# Reading an antibody interface on a DinB family protein

The starting design is an antibody Fv that sits against a largely helical surface of its target, a DinB family protein from Chloroflexota. Every structure and binding change described here comes from computation, not experiment.

Target: MTVYSGTFASTPDATAVDLKDPLAEAREKLRQAARLPFHAHQPHSWQTSFRQLVADARIDVRRHIWTAALPDSPLNEVENREPRLLSKVGVQREEHESFAARADELVDEASAPGEVDIWKMIELGEKAILLEMALARHHNRLMQLVYETTLRDLGEAG

Starting design: VH: QVQLVQSGAEVKKPGASVKVSCKASGYTFTDYIMEWVRQAPRQGLEWMGEINPQYGVTRLNQKFKDRVTMTRDTSTSTVYMELSSLRSEDTAVYYCARQGLLRRLDYWGQGTLVTVSS VL: DIVMTQTPLSLSVTPGQPASISCRSSQSVEFIAGVYLLYWYLHKPGQPPQLLIYEVSNRASGVPDRFSGSGSGTDFTLKISRVEAEDVGVYYCMQAVEAPYTFGGGTKVEIK

Co-folded model of the target and the binder:
């Protein structure tokens, strides 16, 4: 369910450039951003790389939110099939709003003018890993909801 | 397992300096920021500052200005806090504490009592 | 500096009764949208402080579920649903959103 950026020069219709899970893509970029080494001789290099990674992760977060709103999404399927899980579906959707806001804020802070020192680098990395962890928990809870819906279907497969 | 072992209690005269050590074990020393927190008798907890042991860079509470110095020795996995121009108000228990994920202080040293008296 | 104000200054509680401690910050302790770096520590006599609650409402490992934290913005609360003898000590809230990190003045909890 991964949506590719239209800015790539590759041949998307000729490649099985797999539709990768946007949450997995966002999480990987946020982990990379949090692990970027800071080099005293090239502080601008760190800032440029960090900014790009979090901007790309924000795109991936937004793609997840968009695909989750599609009628045939796993989240919509749970909502339609399991009235008992509606409050947990609601939590998933509230988290989408939170992720969008946090990603926007992180990109804005990473793009702010000014020189990056070690304490700012640490703070930005902390915010990146905080978002990564939230996406991980969100994914795990979504998979549990899907599993519970599937397990009920197996029990009813009479 | 994570341990923070501090140097022993000290008795000092006003105007002297004290240097408290905190030896870390059970984890990668340079991966975690070390905090210093003190508590004077009948008073609350007070943050003194922190050191990033990978780079040796510090961030200090302005209250202590030029009186506090924090250093580390990566070869012995030890951080140091030195407080100079001691006053009777500096009588306190001084703690080192490791900053864990998202700035939580997850492991603390046993504390070092510093007594400043004439 | 962010000033953290705790109330009450002390509580004398009959065992088994609830306790509630308030912490108010002089400005927001929001680190990023929806995430507040607000912590609760317990300082028992003869021991170093120990972490109880991190990020407003999350219990640290080994902390009983009778402890709960809540709040947002500048107003935060620690609740103990049933106070036990081992809960005696001084409770501190702390912000870690910006240096200098600051603690509340403390709330002493005693058994009546």
């Amino acid at each position: 369910m991964t949506v590719y950026s239209g800015t790539f020069a590759s041949t998307p219709d000729a490649t099985a450039v797999d539709l990768k899970d946007p949450l997995a893509e966002a999480r990987e970029k946020l982990r990379q951003a949090a692990r970027l080494p800071f080099h005293a001789h090239q502080p601008h290099s760190w800032q440029t790389s960090f900014r790009q990674l979090v901007a790309d992760a924000r795109i991936d977060v937004r793609r997840h939110i968009w695909t989750a709103a599609l009628p045939d999404s796993p989240l919509n399927e749970v909502e339609n099939r399991e009235p008992r899980l509606l409050s947990k579906v609601g939590v998933q959707r509230e988290e989408h709003e939170s992720f969008a806001a946090r990603a926007d804020e992180l990109v804005d802070e990473a793009s702010a003018p000014g020189e990056v020192d070690i304490w700012k680098m640490i703070e930005l990395g902390e915010k990146a890993i905080l978002l990564e962890m939230a996406l991980a928990r969100h994914h795990n809870r979504l998979m549990q909801l899907v599993y519970e819906t599937t397990l009920r279907d197996l029990g009813e497969a009479g | 397992q994570v341990q923070l072992v501090q140097s022993g209690a000290e008795v000092k005269k006003p105007g002297a300096s004290v240097k408290v050590s905190c030896k870390a074990s059970g984890y990668t020393f340079t991966d975690y920021i070390m905090e210093w927190v003190r508590q004077a008798p009948r008073q609350g907890l007070e943050w003194m500052g922190e050191i990033n042991p990978q780079y040796g860079v510090t961030r200090l509470n302005q209250k202590f200005k030029d009186r506090v110095t924090m250093t580390r020795d990566t070869s012995t996995s030890t951080v140091y806090m030195e407080l100079s121009s001691l006053r009777s108000e500096d009588t306190a228990v001084y703690y080192c504490a490791r900053q864990g994920l998202l700035r939580r202080l997850d492991y603390w040293g046993q504390g070092t009592l510093v007594t400043v008296s004439s | 500096d962010i000033v953290m104000t705790q109330t009450p200054l002390s509580l004398s509680v009959t065992p088994g009764q609830p306790a509630s401690i308030s912490c108010r910050s002089s400005q927001s302790v929001e680190f990023i949208a929806g995430v507040y770096l607000l912590y609760w520590y317990l300082h028992k006599p003869g021991q170093p402080p120990q972490l109880l609650i991190y990020e407003v409402s999350n219990r640290a490992s080994g902390v009983p579920d009778r402890f709960s934290g809540s709040g947002s913005g500048t107003d935060f609360t620690l609740k103990i649903s049933r106070v036990e003898a081992e809960d005696v000590g001084v409770y501190y809230c702390m912000q870690a959103v910006e240096a200098p990190y600051t603690f509340g003045g403390g709330t002493k909890v005693e058994i009546k």

Numbering runs sequentially along each chain, without an antibody scheme. Binder residues are marked VH or VL, and unmarked residues belong to the target.

VH Ile33 and much of CDR-H2 gather around the target's Ile118 and Trp119. CDR-H3 meets Glu123, Glu126, Leu130 and Met133. CDR-L1 shares part of that patch and extends over Lys127 to Ala101, Arg102 and Glu105. Each mutant is built on and compared with the reference, the best design so far, which is initially the starting design.

## VL phenylalanine 31 to leucine

VL Phe31, in CDR-L1, lies against Glu123, Glu126, Lys127 and Leu130, and its backbone hydrogen bonds to Lys127. What does leucine here do to target engagement?

Prediction: Probably much weaker engagement.

The mutant cannot be placed reliably on the target. Leucine may cover too little of the surface that the ring occupies, at least with the rest of this loop unchanged.

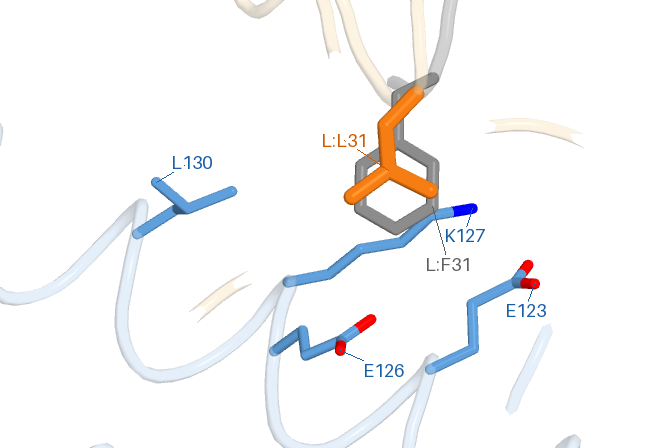
VL phenylalanine 31 to leucine beside Glu123, Glu126, Lys127 and Leu130, with the old side chain gray, the new one orange and target residues blue. In every panel, a dashed line is a polar contact in that particular model; the discussion ignores those that don't recur across predictions.

## VL phenylalanine 31 to leucine and isoleucine 32 to valine

Next to VL Phe31, VL Ile32 touches Arg102, Glu105 and Lys127. Suppose it becomes valine while the phenylalanine becomes leucine. Is that an upgrade for binding?

Prediction: Yes, an upgrade. The double mutant becomes the reference.

The Fv shifts, with VL Leu31 against Glu123 and Lys127, and VL Val32 against Arg102, Lys127 and Leu130. VH Arg103 loses its packing against Glu126 but stays salt-bridged, and the VL Ala33 backbone loses its hydrogen bond to Glu105. Since leucine alone fares badly, the smaller valine probably lets the loop settle where leucine fits. Valine alone is untested.

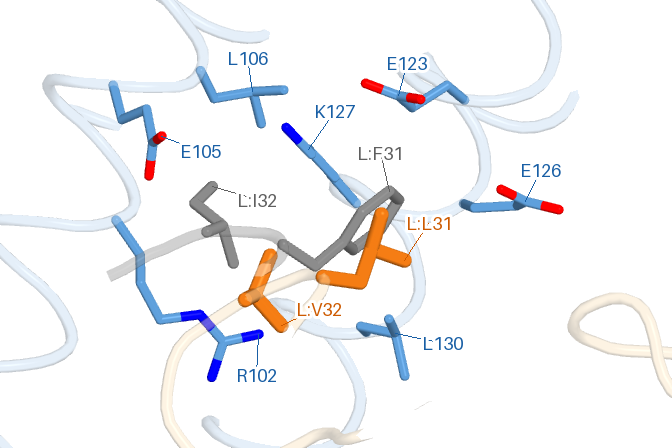
VL phenylalanine 31 to leucine and isoleucine 32 to valine, with Arg102, Glu105, Glu123, Lys127 and Leu130.

## VH tyrosine 55 to leucine

In the reference, VH Tyr55 of CDR-H2 hydrogen bonds to the backbone of Phe38 and rests against Phe38, Ala40 and Ile118. Would a leucine mutant lose grip on the target?

Prediction: Yes, its grip would loosen sharply.

The binder moves, and leucine contacts Asp117 instead. It has neither a hydroxyl nor an aromatic ring, which likely costs it the hold on the target's Phe38 loop.

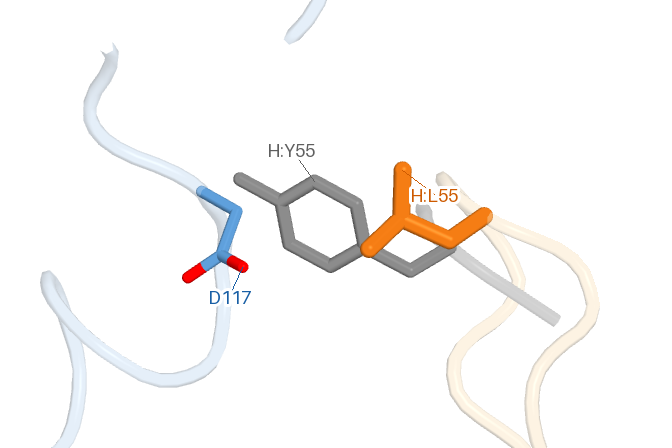
VH tyrosine 55 to leucine near Asp117, with the old binder laid onto the new pose.

## VL leucine 31 to glutamine

VL Leu31 leans on Glu123 and Lys127. With glutamine there, does the Fv bind more tightly or more loosely?

Prediction: Far more loosely than the reference.

No dependable pose emerges. Glutamine might seem a natural neighbor for charged residues, but glutamate and lysine also have hydrocarbon stems, which may prefer a nonpolar partner.

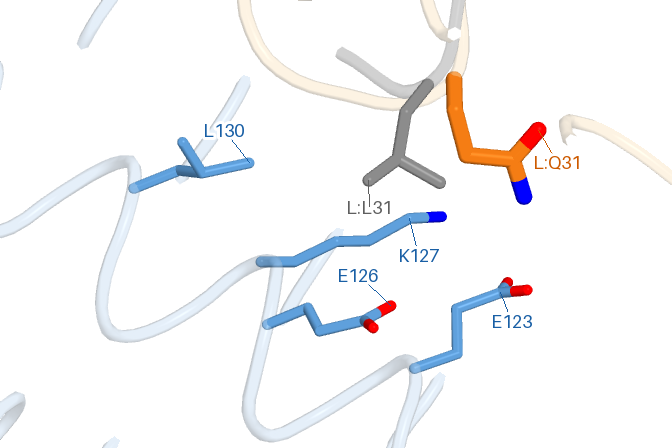
VL leucine 31 to glutamine, laid onto the reference pose beside Glu123, Glu126, Lys127 and Leu130.

## VL alanine 33 to proline

VL Ala33 only grazes Ser98 and Arg102. Does proline help, hurt or make no difference?

Prediction: It hurts, by a wide margin.

Proline settles against Arg102 and the pose changes. That contact does not explain the loss. Proline restricts the backbone and removes its amide hydrogen, so it may distort CDR-L1.

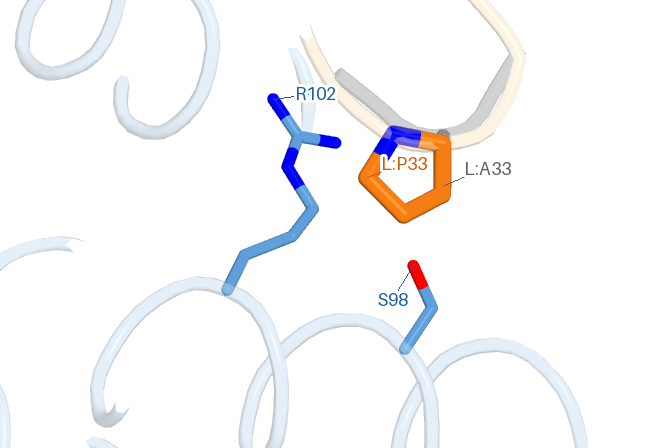
VL alanine 33 to proline, with Ser98 and Arg102.

## VH arginine 103 to threonine

VH Arg103, in CDR-H3, forms salt bridges with Glu123 and Glu126. Does threonine weaken or strengthen the association?

Prediction: It weakens it greatly.

The model finds no convincing placement. These glutamates sit about a helical turn apart, and a short, neutral threonine probably can neither span them nor offset their charge.

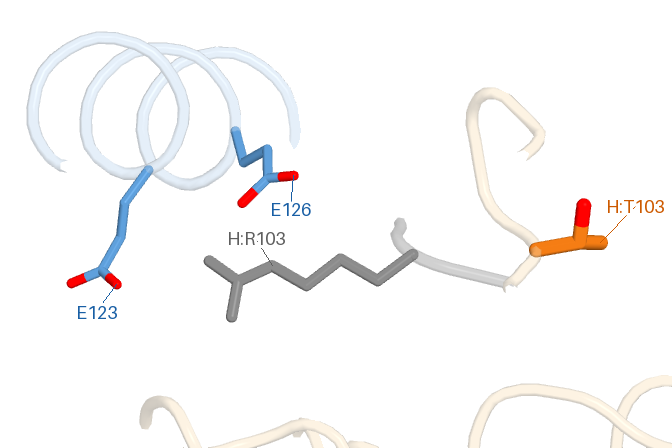
VH arginine 103 to threonine, laid onto the reference pose beside Glu123 and Glu126.

## VH arginine 59 to phenylalanine

VH Arg59, in CDR-H2, lies against Trp119. What is the consequence of phenylalanine here for engagement?

Prediction: Probably far weaker engagement.

The bound arrangement becomes uncertain. Arginine can lay its positive charge over a tryptophan ring, a cation–π interaction, and a neutral, rigid phenylalanine may be a poor replacement.

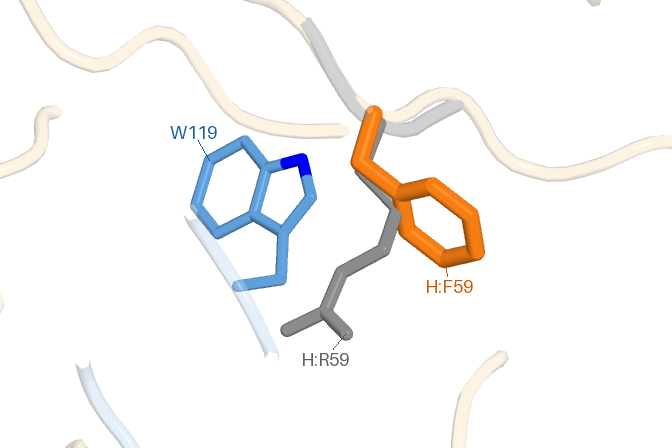
VH arginine 59 to phenylalanine, laid onto the reference pose beside Trp119.

## VH leucine 101 to phenylalanine

VH Leu101, in CDR-H3, makes no consistent contact with the target in the reference. Would swapping in phenylalanine be an upgrade?

Prediction: Yes, an upgrade. This substitution joins the reference.

The ring reaches Ile129 and Met133. The larger side chain likely bridges a gap to this hydrophobic patch and shields it from water.

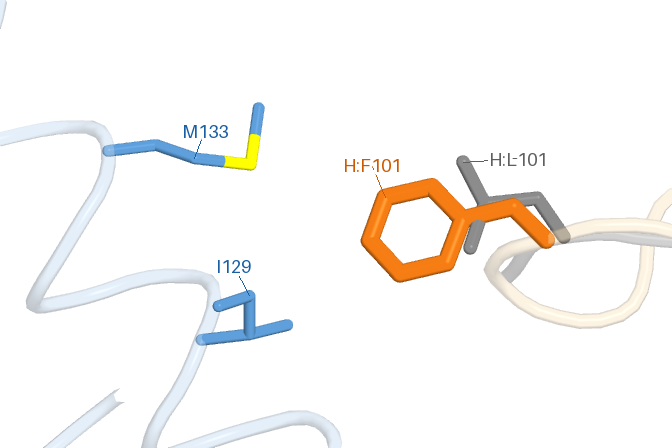
VH leucine 101 to phenylalanine, with Ile129 and Met133.

## VH arginine 59 to phenylalanine, alongside VH Phe101

VH Arg59 still rests on Trp119 in the updated reference. Would phenylalanine cost the binder grip in this setting?

Prediction: Yes, its grip would loosen a great deal.

Again there is no trustworthy pose. The added CDR-H3 packing apparently cannot make up for whatever the arginine supplies.

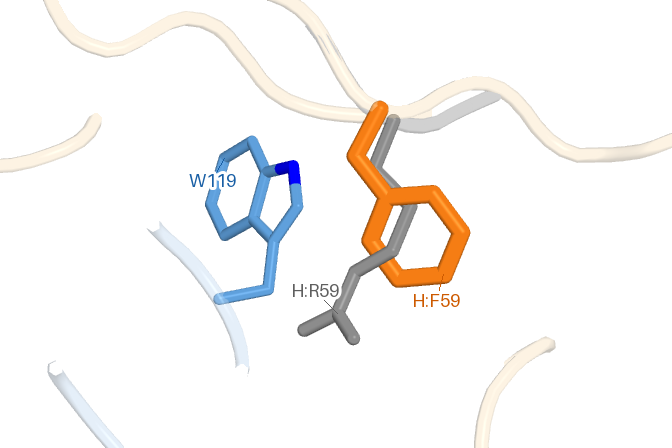
VH arginine 59 to phenylalanine, laid onto the updated reference pose beside Trp119.

## VH arginine 103 to lysine and VL leucine 31 to arginine

VH Arg103 pairs with Glu123 and Glu126, while VL Leu31 touches Glu123 and Lys127. With lysine and arginine in their respective places, is binding tighter or looser?

Prediction: Much looser than the reference.

The mutant has no well-defined position on the target. Lysine keeps the charge but lacks arginine's broad, forked tip, and VL Arg31 could repel Lys127. Neither substitution is tested alone, so either or both could be responsible.

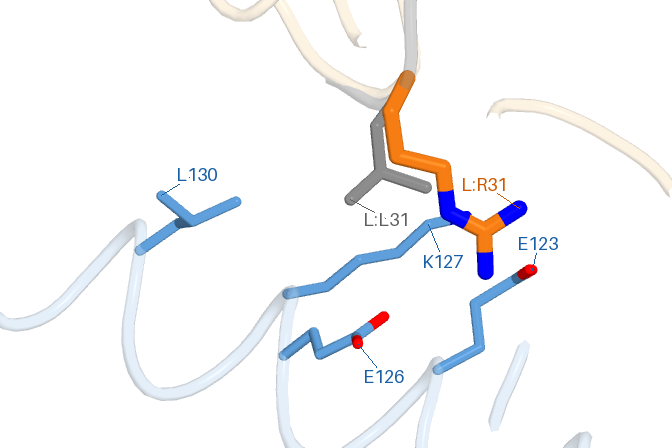
VL leucine 31 to arginine, laid onto the reference pose beside Glu123, Glu126, Lys127 and Leu130.

## VH arginine 103 to methionine

Here only VH Arg103, the partner of Glu123 and Glu126, changes. Is the long, uncharged methionine helpful, harmful or neutral?

Prediction: Very harmful.

The model cannot settle on a complex. Taken with the threonine mutant, this suggests that the glutamates need a positive partner and that length alone is not enough.

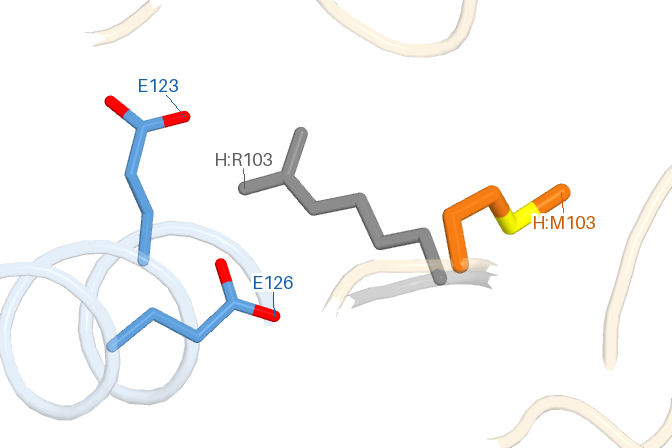
VH arginine 103 to methionine, laid onto the reference pose beside Glu123 and Glu126.

## VH arginine 59 to serine

Serine puts a small polar group where VH Arg59 meets Trp119. Does that strengthen or weaken the association?

Prediction: It weakens it severely.

No reliable binding geometry appears. With both a small polar residue and a large aromatic one faring badly, arginine's combination of reach and charge seems to matter.

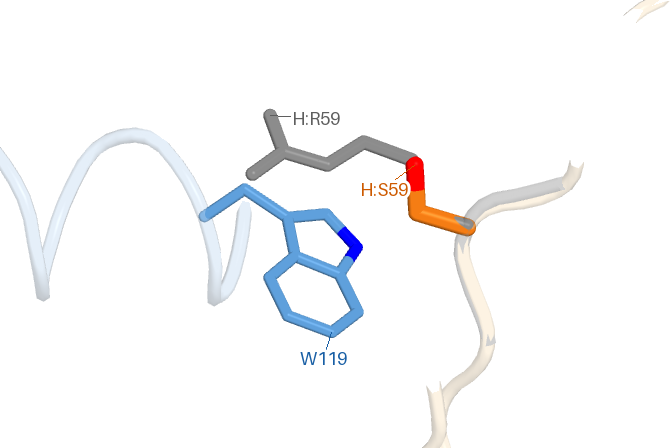
VH arginine 59 to serine, laid onto the reference pose beside Trp119.

## VH asparagine 52 to leucine

VH Asn52, in CDR-H2, brushes lightly past Ile118, Trp119 and Ile122. How does leucine affect engagement?

Prediction: Probably stronger engagement. This mutant becomes the reference.

The pose adjusts, and leucine nestles against those same residues. It is close to asparagine in size, so the gain plausibly comes from replacing a polar amide with hydrocarbon on a greasy surface.

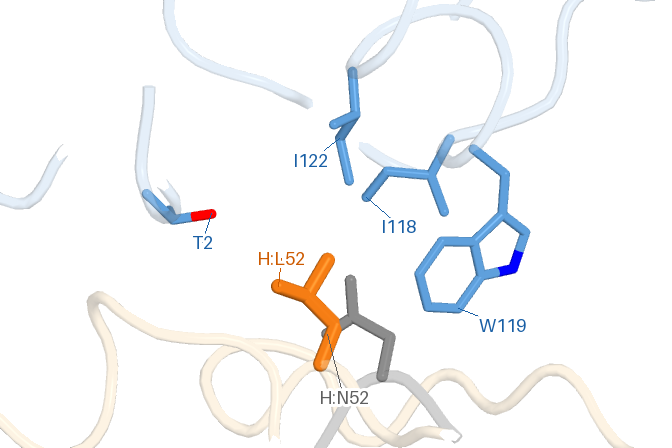
VH asparagine 52 to leucine, with Thr2, Ile118, Trp119 and Ile122.

## VH tyrosine 32 to threonine

VH Tyr32, in CDR-H1, makes only glancing contact with Val3. Suppose threonine takes its place. Is that an upgrade?

Prediction: No, more of a wash. The reference keeps its tyrosine.

The binder shifts, and threonine has no lasting contact with the target. The ring probably contributes little at this edge of the interface.

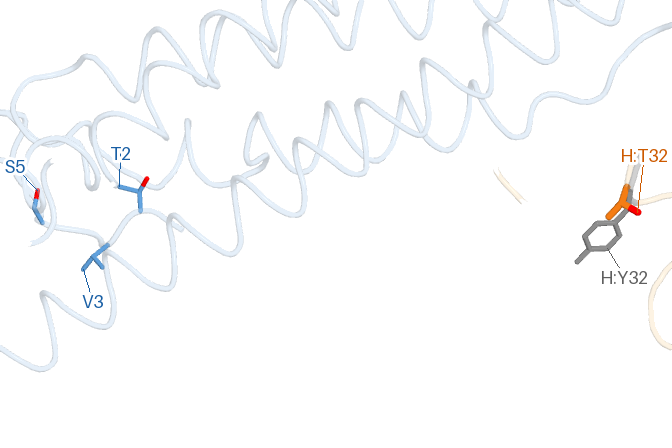
VH tyrosine 32 to threonine, with Thr2, Val3 and Ser5.

## The final design and what this target wants

The best design combines VL phenylalanine 31 to leucine, VL isoleucine 32 to valine, VH leucine 101 to phenylalanine and VH asparagine 52 to leucine. It is predicted to bind far better than the start, and its interface is modelled with confidence.

Final design: VH: QVQLVQSGAEVKKPGASVKVSCKASGYTFTDYIMEWVRQAPRQGLEWMGEILPQYGVTRLNQKFKDRVTMTRDTSTSTVYMELSSLRSEDTAVYYCARQGFLRRLDYWGQGTLVTVSS VL: DIVMTQTPLSLSVTPGQPASISCRSSQSVELVAGVYLLYWYLHKPGQPPQLLIYEVSNRASGVPDRFSGSGSGTDFTLKISRVEAEDVGVYYCMQAVEAPYTFGGGTKVEIK

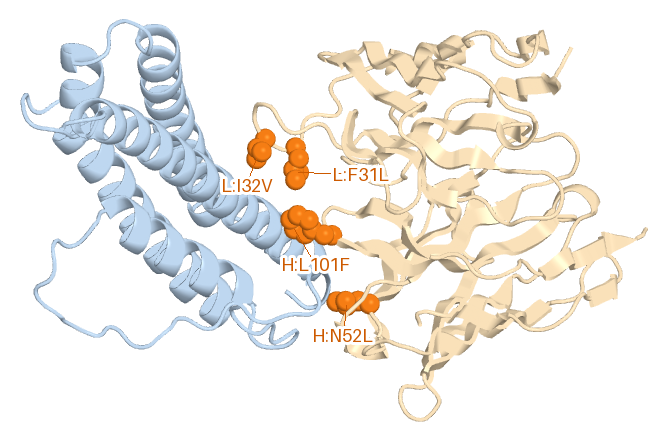
The final complex, with the target pale blue, the binder pale orange and the side chains that differ from the start as orange spheres.

The predictions favor hydrophobic cover at both ends of the helical stretch from Ile118 to Met133, with positive charge between them. At one end, VH Leu52 suits Ile118, Trp119 and Ile122, while VH Ile33, VH Glu50, VH Val57 and VH Arg59 surround the tryptophan. At the other, the large ring of VH Phe101 reaches Ile129 and Met133, and VH Leu102 and VL Val35 cover Leu130. In the middle, Glu123 and Glu126 are best served by VH Arg103.

On the flanks, the predictions favor the ring and hydroxyl of VH Tyr55 at the Phe38 loop, and the compact nonpolar pair of VL Leu31 and VL Val32 around Lys127, introduced together. They argue against replacing VH Arg59 or VH Arg103, trading VH Tyr55 for leucine, or putting glutamine at VL 31 or proline at VL 33. Added hydrophobicity looks most useful where a loosely engaged side chain faces a nonpolar patch, and risky where it displaces a salt bridge or hydrogen bond.